The target is a LexA family protein from Mitsuokella, possibly a single domain of it.

Target sequence: MISGKFFALRVCGHSMEPRIQEGDVVIVRRQNYVENGEIAIVLIDGEEATAKEVKESADGITLIGHNTAVYTPHFYSAQEVKNLPVQIIGRVVQSIRKF

Starting binder sequence: GPDSLATKKQLEKILNQEPEPLVLSEVLKKYGIKESELTEVYTGEPDIGVVAAYKPKTNLLYVIIYNPNDDSIIGVLIFDLDKPQ

The predicted pose of the binder on its target:
């Protein structure tokens, strides 16, 4: 177990380009919430985790990529958030890229 | 194409790893990392320090997350840059 509140993951895919690119390492604060506009690690349908900007409202959660060529914003209703589920695993606080 | 960073199983493995009992200086010695090889990574989070070290012979990137008050280790993450995660 990584002790404490932080971990790191290597990025796969292109949905957060240009800001976060494939092969980057993201530093993640383990928490189940983010503020609007923050980037979260989100586990969808209990299967796979992705990095996305989050916008929450009373009606649900919108996941927003930074590369609209490969990912259009996806709204999950409050019912889908509960039932899939859609789970915020942590907040991305930094990225690391080796040149 | 999928933009998955990890499966649920991979996340559980990361989140359930045993704590590193060593402090920062001891971890550096354990992995043969010189202080001159460290880059500080600024996060804006006051409760952690983050350093990264790249080892060219093995193409490994070490990311060490630690408590700056006592140098206790929060996590040691090792990435093989030749391989996907």
């Amino acid at each position: 177990m990584i002790s404490g509140k932080f971990f790191a993951l290597r990025v796969c895919g292109h949905s957060m380009e240009p800001r976060i690119q494939e092969g980057d390492v993201v530093i993640v604060r383990r928490q189940n919430y983010v503020e609007n506009g923050e980037i979260a690690i989100v586990l969808i349908d209990g299967e796979e985790a992705t990095a996305k900007e989050v916008k929450e409202s009373a009606d649900g959660i919108t996941l927003i990529g930074h590369n609209t060529a490969v990912y259009t914003p996806h709204f999950y209703s409050a019912q889908e958030v509960k039932n899939l589920p859609v789970q915020i695993i942590g907040r991305v606080v930094q990225s690391i890229r080796k040149f | 194409g999928p933009d998955s960073l990890a499966t649920k199983k991979q996340l559980e493995k990361i989140l359930n790893q045993e704590p590193e009992p060593l402090v920062l200086s001891e971890v550096l010695k354990k992995y043969g990392i010189k202080e001159s090889e460290l880059t500080e990574v600024y996060t804006g989070e006051p409760d952690i320090g983050v350093v990264a070290a790249y080892k060219p012979k093995t193409n490994l990137l070490y990311v060490i997350i630690y408590n700056p008050n006592d140098d206790s280790i929060i996590g040691v993450l090792i990435f093989d840059l030749d391989k996907p995660q």

All structures and binding effects described here are computed predictions; none has been measured.

## Variant 1

Ser25→Glu changes a residue in the binder's second helix that has no lasting contact with the target. Predicted binding stays about the same. The glutamate also stays clear of the target, so its charge probably has nothing to act on. The starting sequence remains the working design.

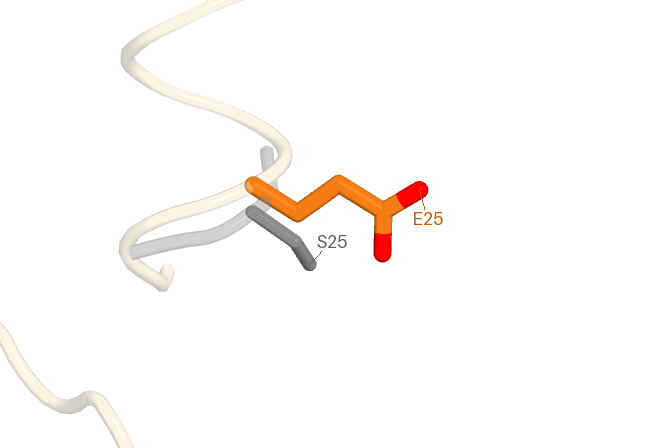
Ser25→Glu, with no target residue near enough to draw; close-ups show the old side chain in gray, the new one in orange and target residues in blue. The close-ups each come from a single predicted structure, whose polar contacts are dashed; only those that persist from model to model count as bonds in the text.

## Variant 2

Glu18→Trp/Phe79→Trp alters a loop residue outside the interface and a fourth-strand residue that rests against target Ala8, Leu9, Arg10 and Val25. The pair is predicted to weaken binding sharply and is dropped. The model finds no reliable placement for the binder. Tryptophan may be too bulky for the phenylalanine's site, though either substitution could be responsible.

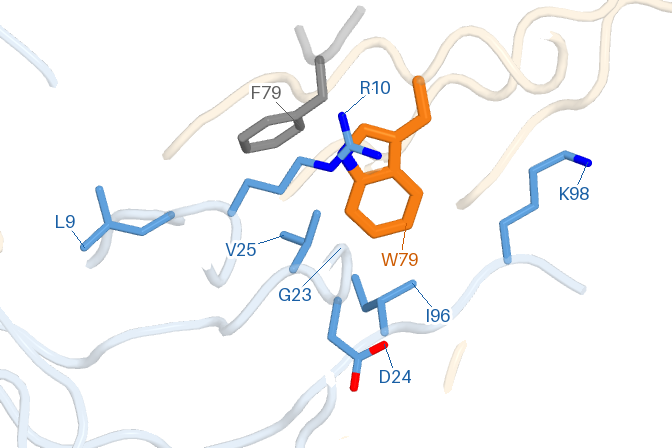
Phe79→Trp overlaid on the earlier pose, near target Leu9, Arg10 and Val25.

## Variant 3

In Leu15→Lys/Leu81→Met, the first-helix leucine at 15 touches target Phe7 and Arg30, and the loop leucine at 81 touches target Lys98. This variant is far less likely to bind, by the model, and is set aside. Its bound position is uncertain. A positive charge beside an aromatic ring and an arginine seems more disruptive than methionine, but the pair cannot separate the two.

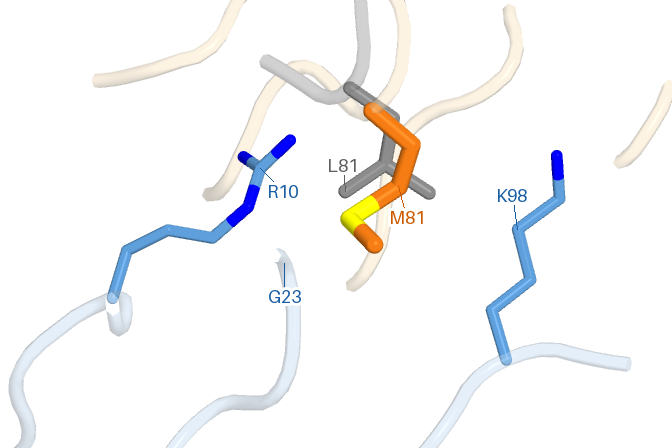
Leu81→Met, with target Arg10, Gly23 and Lys98.

## Variant 4

Val50→Ile/Ile65→Leu changes the binder's second and third strands, where Val50 meets target Ile27 and Ile65 meets target Phe6 and Phe7. The substitutions are expected to reduce affinity and are not kept. Ile50 still reaches Ile27, but Leu65 trades both phenylalanines for that same residue. Binder Thr43 also loses target Val93 and Gln94, and binder Glu45 loses Phe6. Both new side chains are hydrophobic, which suggests that shape matters here too.

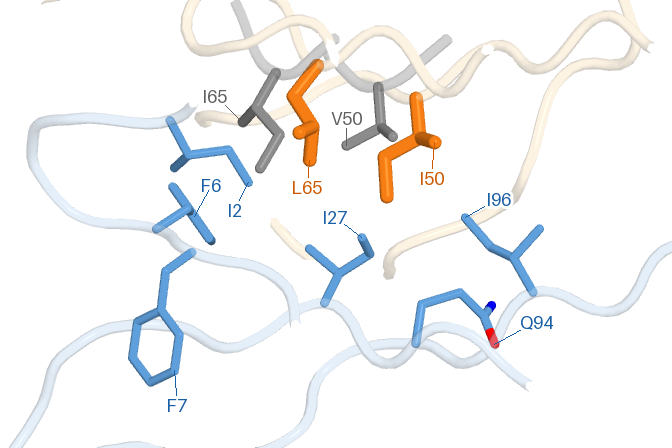
Val50→Ile/Ile65→Leu, with target Phe6, Phe7 and Ile27.

## Variant 5

Thr39→Lys replaces a loop residue with no stable target contact. It is predicted to strengthen binding, and the variant becomes the working design.

The lysine only grazes target Lys98 and Phe99. Elsewhere, binder Tyr54 moves from Lys98 to Phe99, Leu61 joins it there, and Leu77 gains target Phe7. Binder Asp47 loses a salt bridge to target Arg29, and Asp80 a backbone hydrogen bond to target Arg10. The benefit may be indirect, through better burial of the target's terminal phenylalanine.

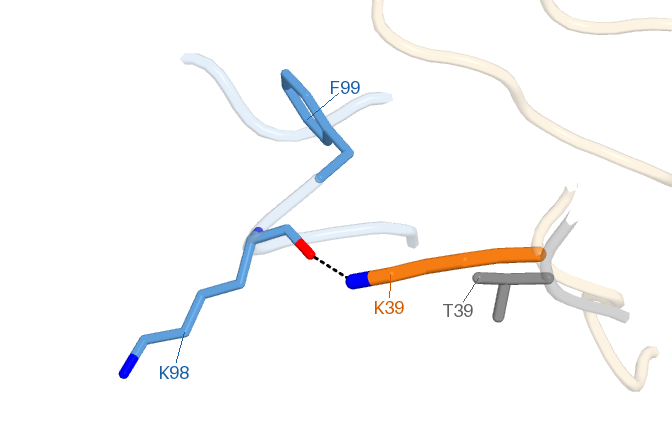
Thr39→Lys, with target Lys98 and Phe99.

## Variant 6

Leu15→Lys, now on its own, replaces the leucine lying against target Phe7 and Arg30. It is expected to hurt badly and is discarded. The lysine holds neither contact, and nearer the binder's N-terminus, Leu5 loses target Arg10 and Lys8 loses target Leu43. New salt bridges from binder Asp47 to target Lys5 and Arg29 do not compensate. The site probably needs a nonpolar side chain, and this substitution could by itself account for variant 3.

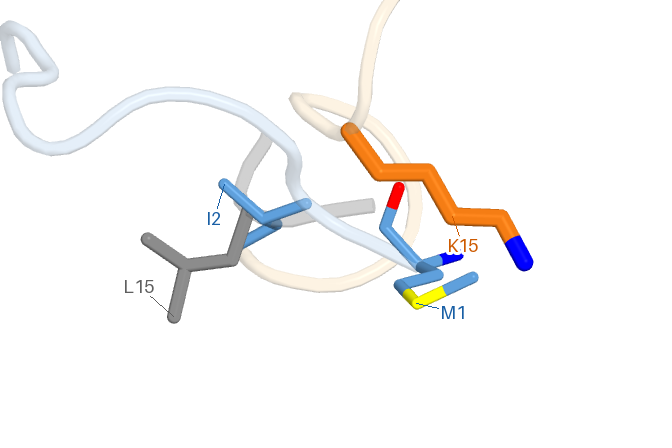
Leu15→Lys, with the old binder overlaid on the new pose and target Met1 and Ile2 drawn.

## Variant 7

Val41→Ala/Glu45→Arg changes two loop residues. Val41 touches target Ile96, while Glu45 lies against target Phe6 and Val93 and forms a salt bridge with Arg91. Affinity is expected to fall steeply, so the working design stands. No dependable complex emerges. Alanine offers less hydrophobic surface and arginine puts like charges together, so both may contribute.

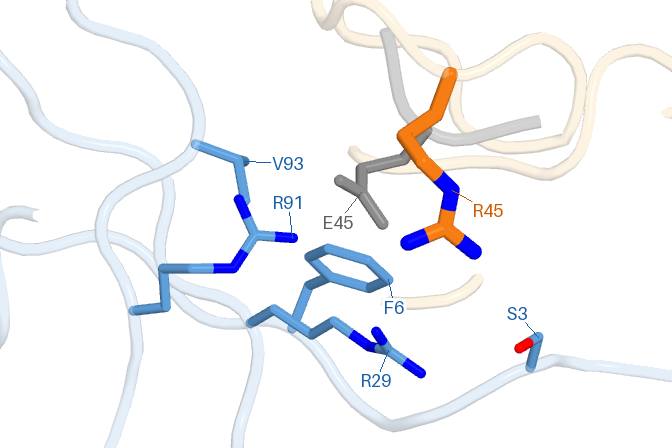
Glu45→Arg, with target Phe6, Arg29, Arg91 and Val93.

## Variant 8

Phe79→Gln takes away the ring that sits against target Ala8, Leu9, Arg10 and Val25. By the model, the variant is much less likely to bind, and it is not kept. The binder has no convincing pose. Glutamine is smaller and polar, and presumably cannot cover this largely nonpolar patch. Together with variant 2, this hints that the site favors phenylalanine's size as well as its hydrophobicity.

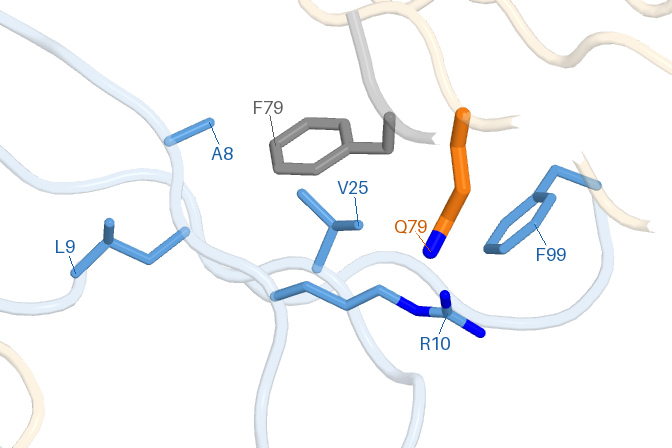
Phe79→Gln overlaid on the earlier pose, near target Ala8, Leu9, Arg10 and Val25.

## Variant 9

Gly1→Asn changes the binder's first residue, whose backbone hydrogen-bonds to target Glu48. Little change in affinity is expected, and glycine stays. Asparagine only brushes Glu48, while binder Leu11 shifts from target Phe7 and Ile89 to Leu9 and Ala49. The terminal hydrogen bond appears dispensable.

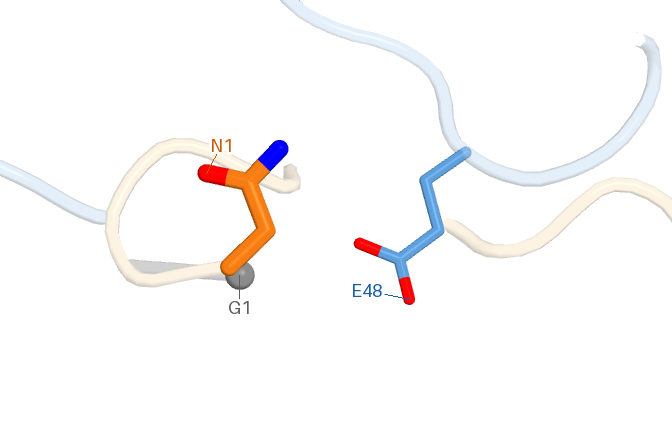
Gly1→Asn, with target Glu48.

## Variant 10

Pro21→Asp/Leu77→Phe combines a loop position outside the interface with a fourth-strand leucine touching target Phe7 and Ala8. The pair is expected to enhance affinity and joins Lys39 in the working design.

Asp21 makes no lasting contact, Phe77 keeps the leucine's partners, and binder Leu5 loses target Arg10. A larger aromatic face may fit better against Phe7, but the contacts show no clear gain and neither substitution is tested alone.

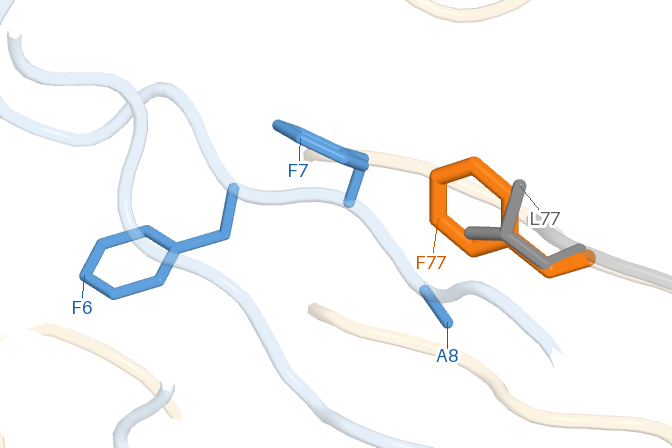
Leu77→Phe, with target Phe6, Phe7 and Ala8.

## Variant 11

Pro46→Glu/Asn67→Asp makes two loop residues acidic; neither has a stable target contact beforehand. The pair is predicted to leave binding about level and is not adopted. Glu46 reaches target Phe6 and Val93 and forms a salt bridge with Arg91, while Asp67 touches target Ile2. Binder Thr43 loses target Val93 and Gln94 as its loop's contacts rearrange, so gains and losses may cancel.

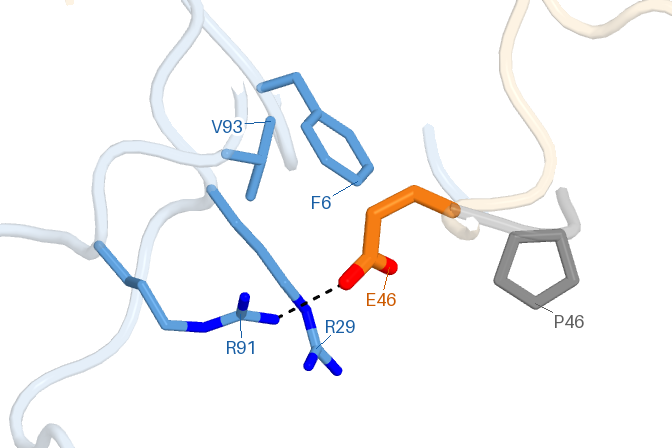
Pro46→Glu, with target Phe6, Arg29, Arg91 and Val93.

## Variant 12

Glu45→Asp/Ile65→Asp shortens the acid that contacts target Phe6, Val93 and Arg91, and replaces the isoleucine against target Phe6 and Phe7. This is expected to hurt, and both original residues stay. The two aspartates still touch Phe6, but Asp45 loses Val93 and pairs with target Arg29 instead of Arg91, and Asp65 loses Phe7. Binder Val41 and Val50 also lose target Ile96 and Ile27, respectively. Shorter reach at 45 and a charge among aromatic rings at 65 are both plausible costs.

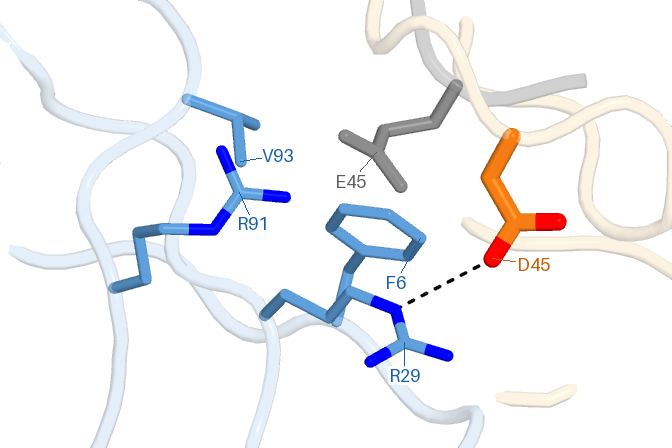
Glu45→Asp, with target Phe6, Arg29, Arg91 and Val93.

## Variant 13

Val23→Thr/Pro46→Glu involves two loop residues that sit clear of the target. The variant is about as likely to bind, by the model, and is left behind. Neither new side chain holds a contact, so the Glu46 salt bridge of variant 11 does not recur. Binder Asp47 regains its bridge to target Arg29, with no evident benefit.

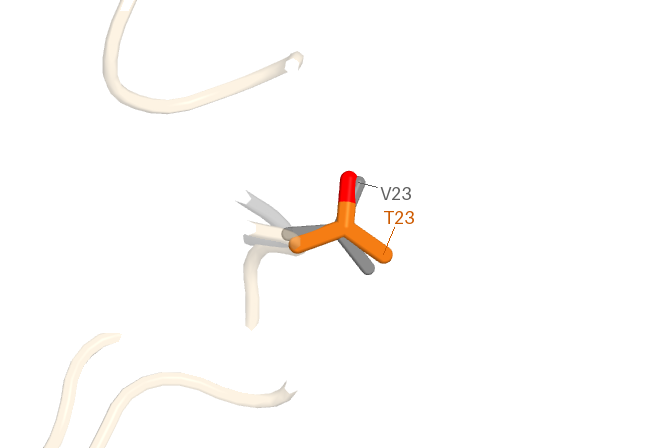
Val23→Thr, with no target residue near enough to draw.

## Variant 14

Glu45→Phe/Ile65→Lys removes the acid paired with target Arg91 and the isoleucine touching target Phe6 and Phe7. Predicted binding weakens greatly, and the pair is rejected. The model cannot place the binder with confidence. Phenylalanine cannot form the salt bridge and lysine brings charge to a hydrophobic patch; either could explain the loss.

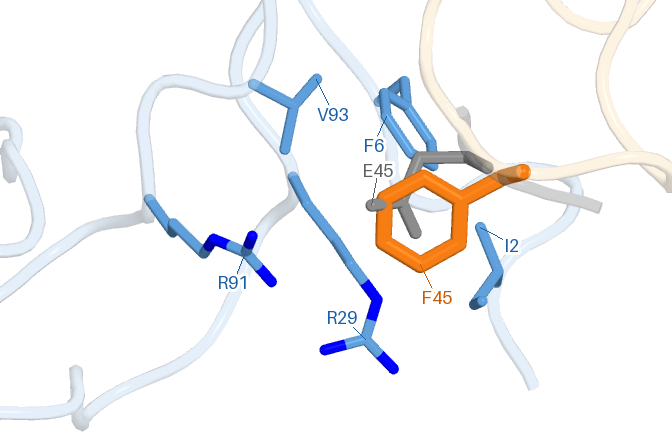
Glu45→Phe, with target Phe6, Arg29, Arg91 and Val93.

## Variant 15

Leu15→Phe/Leu61→Met replaces the helix leucine against target Phe7 and Arg30 and a third-strand leucine against target Phe99. Expected affinity hardly moves, and the leucines are retained. Phe15 keeps both partners, while Met61 turns to target Val25 and Ile96. Set beside the lysine result, this suggests that position 15 accepts a larger side chain if it is hydrophobic.

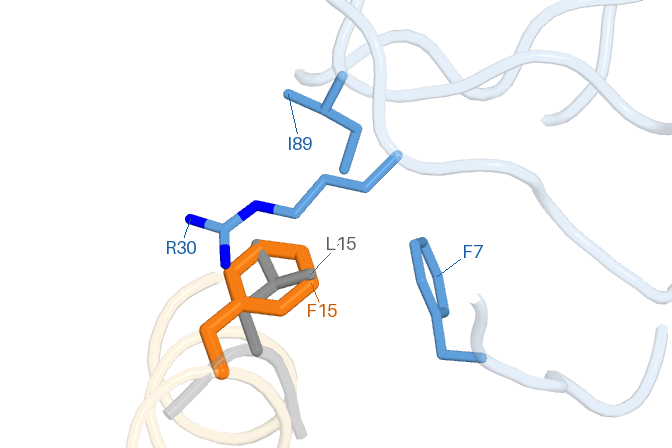
Leu15→Phe, with target Phe7, Arg30 and Ile89.

## Variant 16

Pro46→Glu is tried alone, replacing a loop proline with no lasting target contact. It is expected neither to help nor to hurt, and proline stays. The glutamate again finds no stable partner, and binder Ser4 loses its hydrogen bond to target Glu48. Across its three variants, Glu46 shows no predicted advantage, with or without a salt bridge.

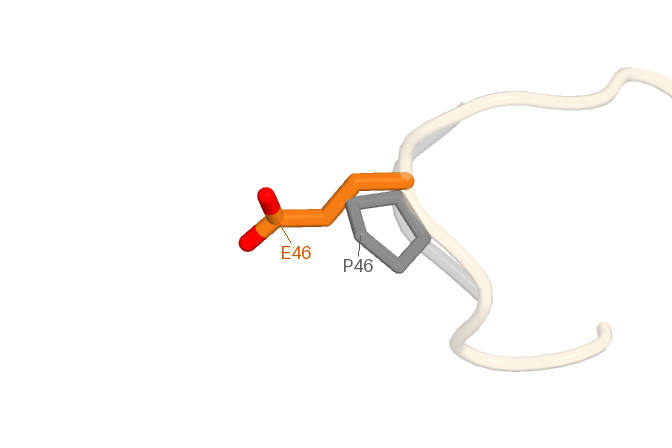
Pro46→Glu, with no target residue near enough to draw.

## Variant 17

Ala52→Thr enlarges a second-strand residue that has no steady hold on the target. Predicted binding is essentially unchanged, so alanine is kept. Threonine just reaches target Ile96 while binder Val63 loses it, and binder Lys39 settles against target Phe99. The contacts seem to be redistributed without net gain.

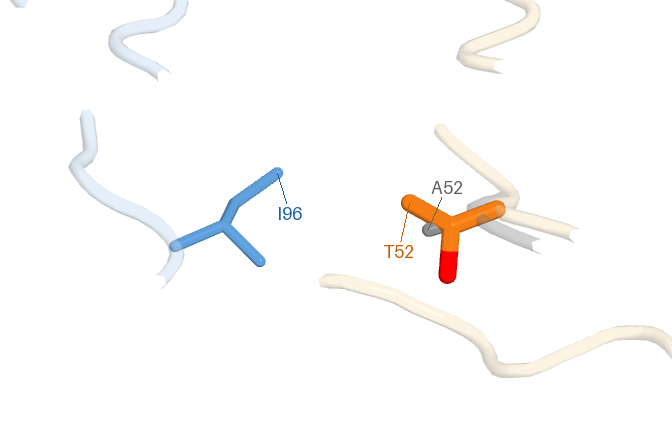
Ala52→Thr, with target Ile96.

## Final design

The best design overall is variant 10, which carries Pro21→Asp/Thr39→Lys/Leu77→Phe. It is predicted to bind far more strongly than the starting design, and its interface is modelled with confidence.

Final binder sequence: GPDSLATKKQLEKILNQEPEDLVLSEVLKKYGIKESELKEVYTGEPDIGVVAAYKPKTNLLYVIIYNPNDDSIIGVFIFDLDKPQ

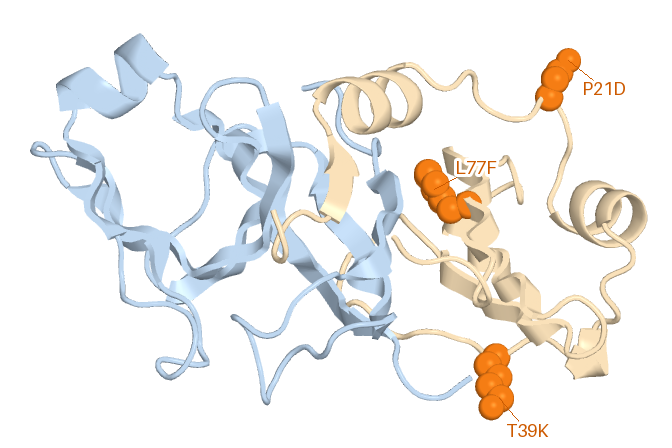
The final complex, with the target in pale blue, the binder in pale orange and side chains that differ from the start as orange spheres.

## What the target wants

The predictions favor hydrophobic cover for the target strand running from Phe6 to Arg10. The clearest needs are phenylalanine at binder position 79 and a nonpolar residue at 15, either leucine or phenylalanine. Isoleucine at 65 and phenylalanine at 77 are also favored, on evidence from paired substitutions only.

Beside this patch, the predictions favor Glu45, which reaches target Arg91, and valines at 41 and 50 against target Ile96 and Ile27; these too are only changed in pairs. Lysine at 39 is favored, perhaps because it helps binder Tyr54 and Leu61 meet target Phe99. Binder Leu5, Ala6 and Lys8 form backbone hydrogen bonds with target Ala49 and Glu47, although no variant tests those positions.

The substitutions to avoid, by the model, are lysine at 15, glutamine at 79 and probably charge at 65 or loss of the glutamate at 45. Even conservative swaps around target Phe6 and Phe7 can be costly, while extra acids at the margins bring no dependable predicted gain.